Fitting a helical minibinder to a YgjP-like protein

This site mixes oily side chains, charged groups and exposed backbone, so a binder must cover hydrophobic surface without leaving polar atoms buried and unpaired. The target is a YgjP-like metallopeptidase domain-containing protein from Ferrovum sp., and the binder is an 89-residue minibinder that meets it with two helices. All structures and binding outcomes here are computed, and none is measured.

Target sequence: MRLSLDSGPTRLEGEVLYLNPGRGDITVALQRWYQAQALPFFLPRVAHYAGQLGVPLPAVALSNARRRWGSCHARGMIRLNWRLLKASLAEMDYVIAHEVAHLRHMNHGPTFRETLQCLYPNHAEAHRTLRERGFLYHAF

Starting binder: MDEAEILFKYLSKKLKIIDKFSEKNRKLVAEFEEAMSSGGSNSKKYKKVYAKMEEFSTDFLSELEGANEYYEKQFEASEKKKKKKKKKK

Modelled complex:
């Protein structure tokens, strides 16, 4: 995939991303485009885990937080760091399963841990690799 | 190959697949939002969209598996090289 600057709408055509930064920073414009791809990518996985848990699909929003990969509000909104788009599928699914488990259990007690284990048995390994690799996902 | 280069190649492969599925995904997201707005989580419309999302998720992940396997293998190899260099220094 190649990058080309353009005054038209930001779009992917073939192997070329035509990016319109306007007067703004190219890096910011590219991040905005990645963020627009992220939510459609995450939502089906949130639906998958919510379905396994037997709960309605929650509201999902993106986050630009530097210190966390996801969060779940007490009222059931999930926020996911857009940088998870860069992570492995296992790491992404771990974070999503973790936040979906909070729809039933707001604290990290035994019932939360049991729920997370059921949703994503490989959660410990994915958590470990995400801690080791997370700096790369933030640096880009 | 360094880790940033590995990540860039992985992301490039992933984004092409995301783009391939983007129209169907966009329609499903819009259909979900309409179902929630009009009938809520117990409506037939919502349950139908939910089932479509499950099927889409399965197909989508299947398409991504090759890119993900590439990333995991290349990153693991790069980490082993880094650990060897640290021990030598």

Every edit is made to the binder. Each trial builds on the best design so far, called the current lead, and is compared with it.

Problem 1. Does changing L to R at position 11 and E to K at position 65 sacrifice predicted binding strength?

Solution. Yes, a great deal, and both edits are dropped. L11, in the first helix, packs against target Y34 and K86, while E65, in the second, only grazes target L89. The variant has no reliable pose, so its contacts are unknown. A positive charge near K86 is a plausible culprit, but this trial cannot separate the edits.

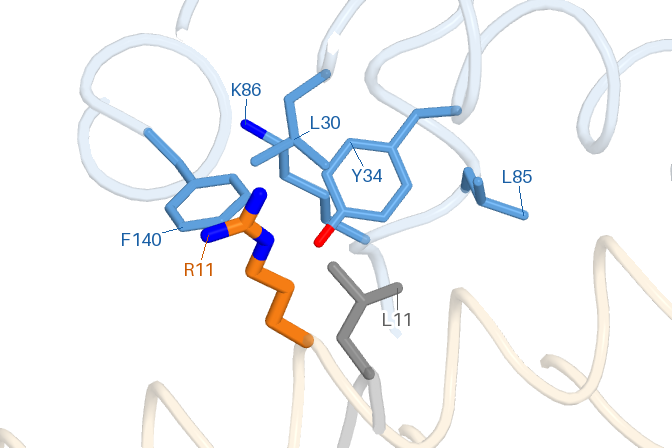
L to R at position 11, overlaid on the earlier pose near target Y34 and K86, with the old side chain gray, the new one orange and target residues blue. Dashes in these pictures mark polar contacts in a single prediction; a bond that most other predictions lack is treated as absent in the text.

Problem 2. Would L to Q at position 64 with N to R at position 68 be expected to raise or lower binding?

Solution. Lower it sharply, most likely, so the lead stands. In the second helix, L64 rests on target F41 and L89, and N68 packs on L89 and hydrogen bonds to its backbone. The variant cannot be placed with confidence. Either a polar amide on that oily patch or an overlong replacement for N68 could be responsible.

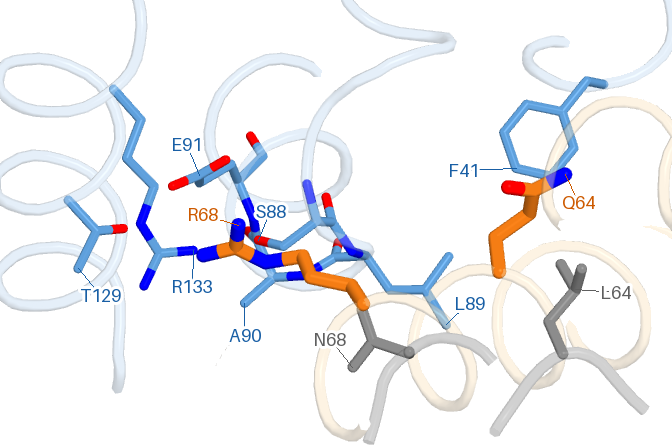
L to Q at position 64 and N to R at position 68, overlaid on the earlier pose near target F41 and L89.

Problem 3. K to H at position 16 with Y to I at position 71: keep or toss?

Solution. Toss; predicted binding is far worse. K16 forms a salt bridge with target E15, and Y71 lies against target S88 and Y137, hydrogen bonding to the latter. No dependable pose remains. Histidine is shorter and usually neutral, and isoleucine lacks both ring and hydroxyl, so either edit may cost a contact.

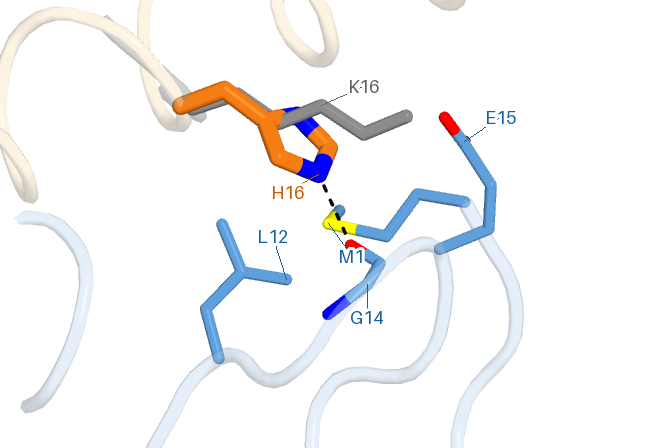
K to H at position 16, with target G14 and E15.

Problem 4. Is the variant with E to Q at position 54 and E to D at position 65 predicted to bind more strongly than the current lead?

Solution. No, about equally, and the lead is unchanged. E54 hydrogen bonds to target H48, which Q54 merely brushes, and the shorter D65 loses a faint touch on target L89. Elsewhere, binder S12 gains a hydrogen bond to the backbone of target M1. The lost contacts appear to be minor, or offset by this gain.

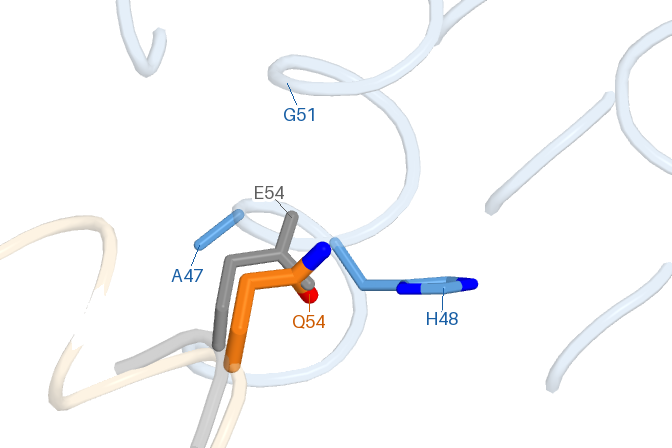
E to Q at position 54, with target A47, H48 and G51.

Problem 5. How does W in place of L at position 7 stack up against the current lead?

Solution. Far behind it in predicted binding, so L7 stays. This first-helix leucine fits among target K86, L136 and Y137, whereas the tryptophan variant finds no convincing pose. Both side chains are hydrophobic, which suggests that the large, rigid ring system is the wrong shape for the space.

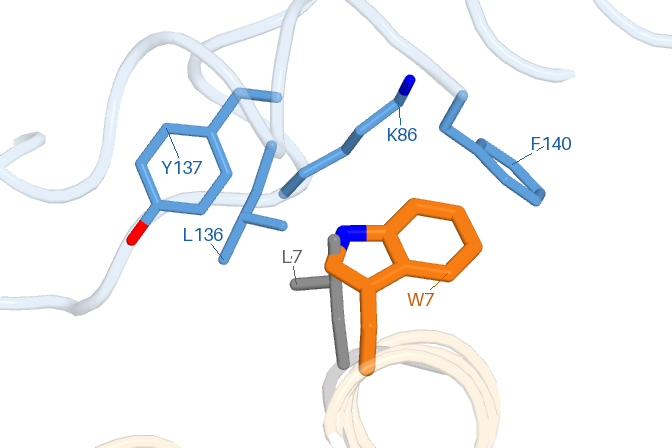
L to W at position 7, overlaid on the earlier pose near target K86, L136 and Y137.

Problem 6. Does changing K to Y at position 14 and D to V at position 19 sacrifice predicted strength?

Solution. Yes, heavily, and neither edit survives. K14 packs on target F41 and hydrogen bonds to the backbone of L85 and A87, while D19 leans on target L12. The variant's placement is uncertain. Tyrosine probably cannot replace an amino group that serves two backbone sites, though valine, a poor helix former, may share the blame.

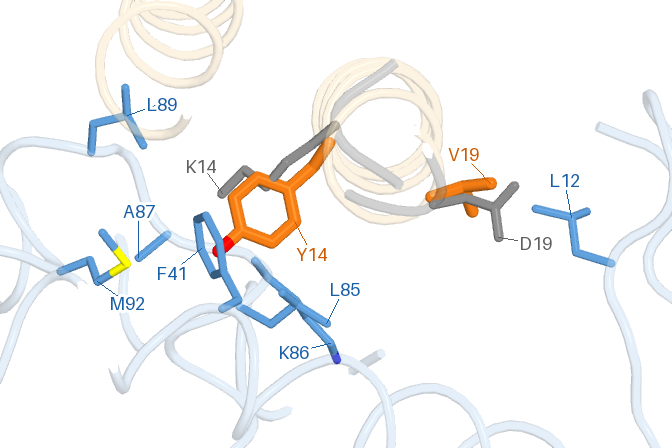
K to Y at position 14 and D to V at position 19, overlaid on the earlier pose near target L12, F41, L85 and A87.

Problem 7. Would L to M at position 15 be expected to raise or lower binding?

Solution. Raise it, most likely, and this variant becomes the current lead. L15, in the first helix, packs against target W33, Y34 and Q37. M15 keeps those partners and also reaches target L85. Its longer, unbranched chain seems to fill the hydrophobic space more completely.

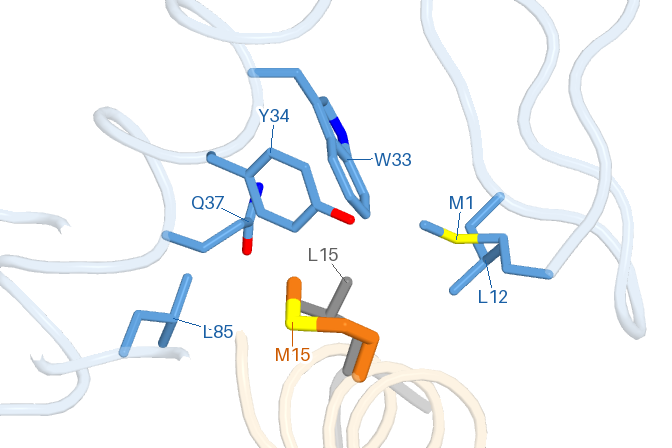
L to M at position 15, with target W33, Y34, Q37 and L85.

Problem 8. L to R at position 11, this time alone: keep or toss?

Solution. Toss; computed binding falls steeply. In the current lead L11 packs on target K86, and with arginine there is no trustworthy pose. Leucine can lie along the carbon stem of a lysine, whereas arginine adds length and a like charge. This edit alone could therefore account for the loss in trial 1.

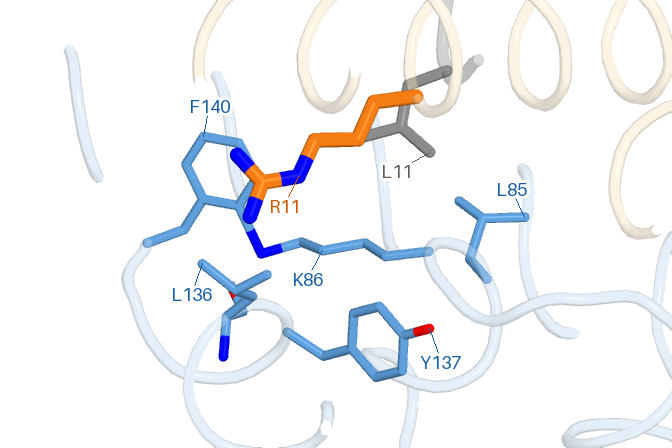
L to R at position 11, overlaid on the earlier pose near target L85, K86 and F140.

Problem 9. Is the variant with N to F at position 25 and E to Y at position 54 predicted to be a stronger binder?

Solution. No, much weaker, and the lead holds. N25 sits on target P40 and hydrogen bonds to its backbone, while E54 both packs on and hydrogen bonds to target H48. The variant has no settled pose. Trial 4 suggests that the bond to H48 is dispensable, so suspicion falls on the lost backbone bond or the bulk of either new ring.

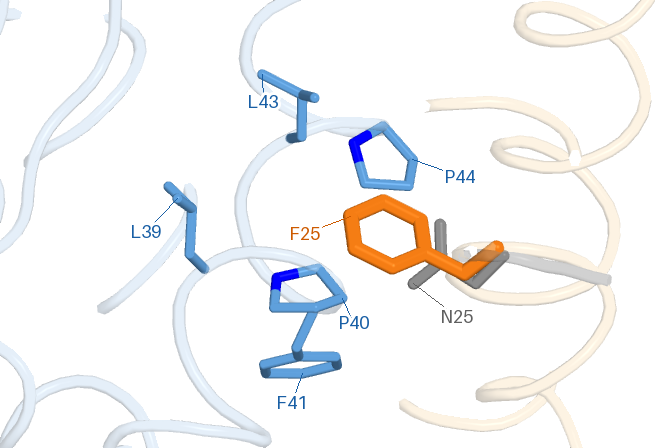
N to F at position 25, overlaid on the earlier pose near target P40, F41 and P44.

Problem 10. How does Y to E at position 10 with E to Y at position 76 stack up against the current lead?

Solution. A long way behind it in the prediction, so both are discarded. Y10 covers target A87 and hydrogen bonds to its backbone, whereas E76 hardly meets target R133. No reliable pose emerges. Glutamate offers neither a ring nor a comparable hydrogen bond donor, making position 10 the likelier cause, though it is not tested alone.

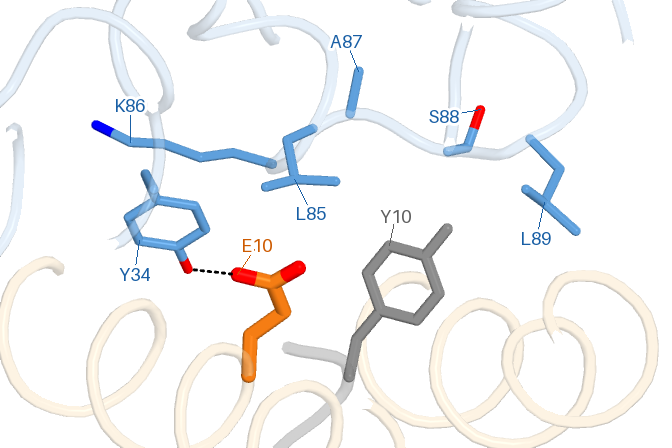
Y to E at position 10, with target K86, A87 and S88.

Problem 11. Does M to Q at position 15 sacrifice predicted strength?

Solution. Yes, severely, so M15 remains. Methionine nestles against target W33, Y34, Q37 and L85, while the glutamine variant cannot be confidently docked. The two are similar in length, and the shorter leucine is tolerated here, so burying a polar amide is the probable fault.

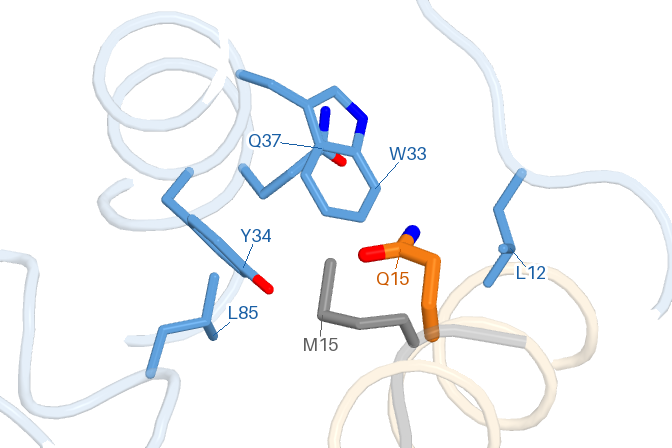
M to Q at position 15, with target W33, Y34, Q37 and L85.

Problem 12. Would F to M at position 75 be expected to raise or lower binding?

Solution. Raise it, most likely, and the edit joins the lead. F75, in the second helix, packs on target R133 and L136, while M75 in this model packs only on R133. The contacts do not explain the gain, although a flexible chain may settle more easily than a rigid ring.

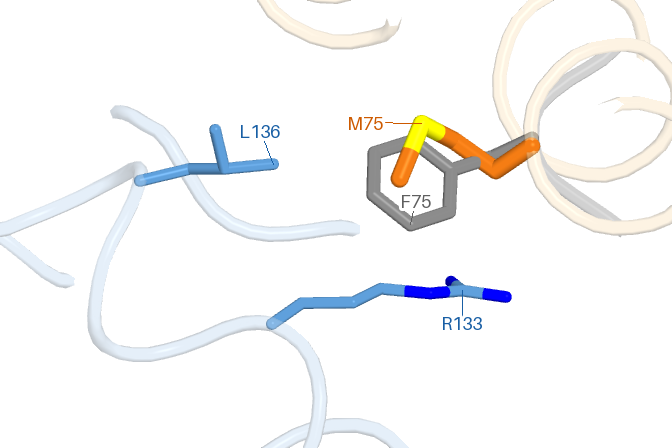
F to M at position 75, with target R133 and L136.

Problem 13. A to R at position 4 with M to Q at position 36: keep or toss?

Solution. Keep; predicted binding improves, and both edits enter the lead. A4 packs on target F140, whereas R4 only skims F140 and L136. M36 has no lasting target contact, but Q36 packs on target L57 and hydrogen bonds to its backbone. Meanwhile binder M53 shifts from target A47 to P44, and binder Y50 loses its bond to the backbone of target G51. The new bond may help, but neither edit can be credited alone.

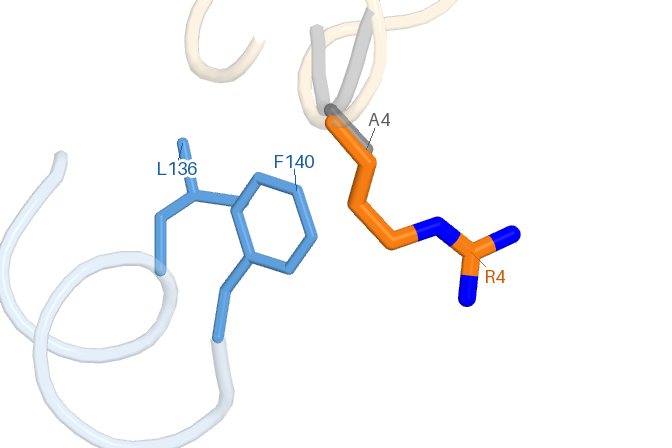
A to R at position 4, with target L136 and F140.

Problem 14. Is the variant with R to T at position 26 and N to Y at position 68 predicted to bind more strongly?

Solution. No, far more weakly, and it is set aside. R26 packs on target P40, and N68 holds target L89 through packing and a backbone hydrogen bond. The variant lacks a credible pose. As in trial 2, a large residue replaces N68, hinting that space is tight there, but each time a second edit clouds the inference.

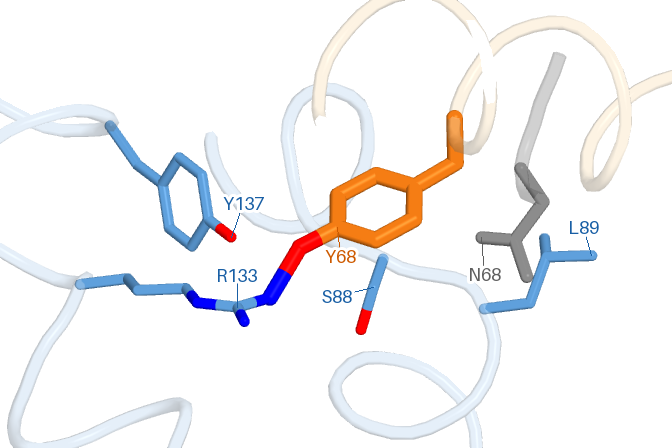
N to Y at position 68, with target S88, L89 and R133.

Problem 15. How does Q to L at position 36 stack up against the current lead?

Solution. Roughly level in predicted binding, so Q36 stays. Glutamine packs on target L57 and bonds to its backbone, while leucine makes no persistent target contact. That bond thus seems inessential, which weakens it as an explanation for trial 13.

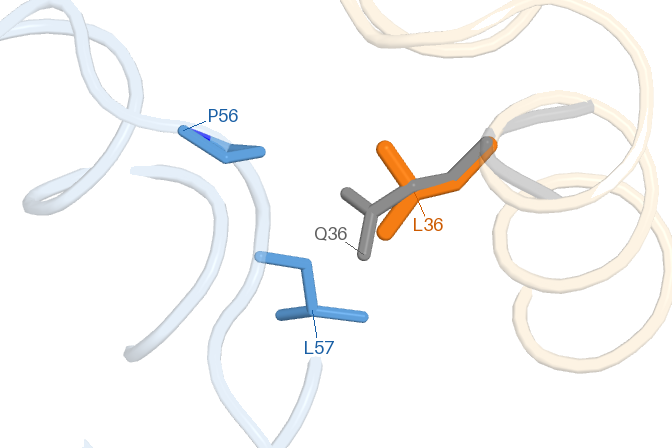
Q to L at position 36, with target P56 and L57.

Problem 16. Does changing S to G at position 12 and R to H at position 26 sacrifice predicted strength?

Solution. No, it is about preserved, and the lead stays as it is. S12 packs on target M1 and hydrogen bonds to its backbone, while G12 makes only glancing contact. H26 packs on target P40 just as R26 does, and binder I18 gains a contact with target Q37. Both edited positions appear to have some latitude.

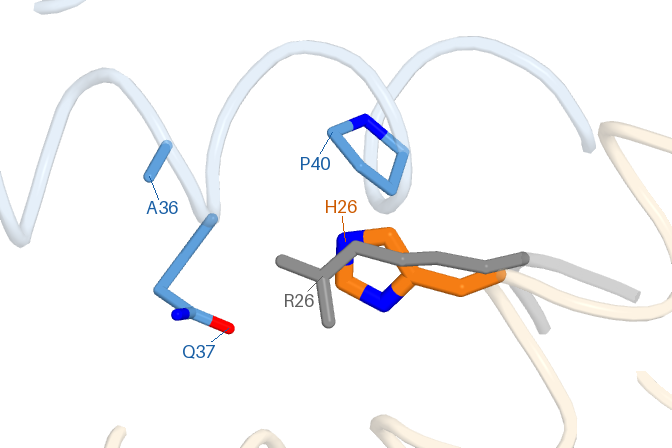
R to H at position 26, with target A36, Q37 and P40.

The best design overall comes from trial 13. It carries A to R at position 4, L to M at position 15, M to Q at position 36 and F to M at position 75. Its modelled interface is confident, and it is predicted to bind far better than the start.

Final binder: MDEREILFKYLSKKMKIIDKFSEKNRKLVAEFEEAQSSGGSNSKKYKKVYAKMEEFSTDFLSELEGANEYYEKQMEASEKKKKKKKKKK

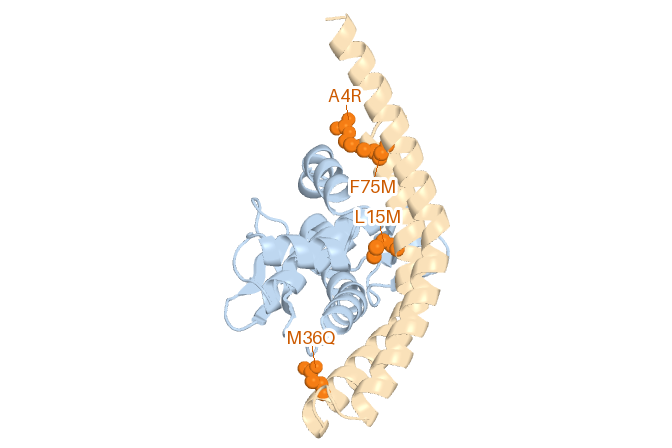
The whole final complex, with the target pale blue, the binder pale orange and side chains that differ from the start as orange spheres.

The predictions favor well-fitted hydrophobic side chains along the binder's first helix: leucine at 7 against target L136 and Y137, leucine at 11 against K86, and methionine at 15 among W33, Y34, Q37 and L85. On the second helix, they prefer methionine to phenylalanine at 75, beside target R133.

On the weaker evidence of paired edits, they favor retaining binder Y10, K14, N25 and N68 as hydrogen bond partners for the target's backbone, along with K16 beside target E15, L64 on F41 and L89, and Y71 on Y137. Binder positions 12, 26, 36, 54 and 65 accept at least some change. The clearest things to avoid are a bulky ring at 7, a positive charge at 11 and a polar amide at 15.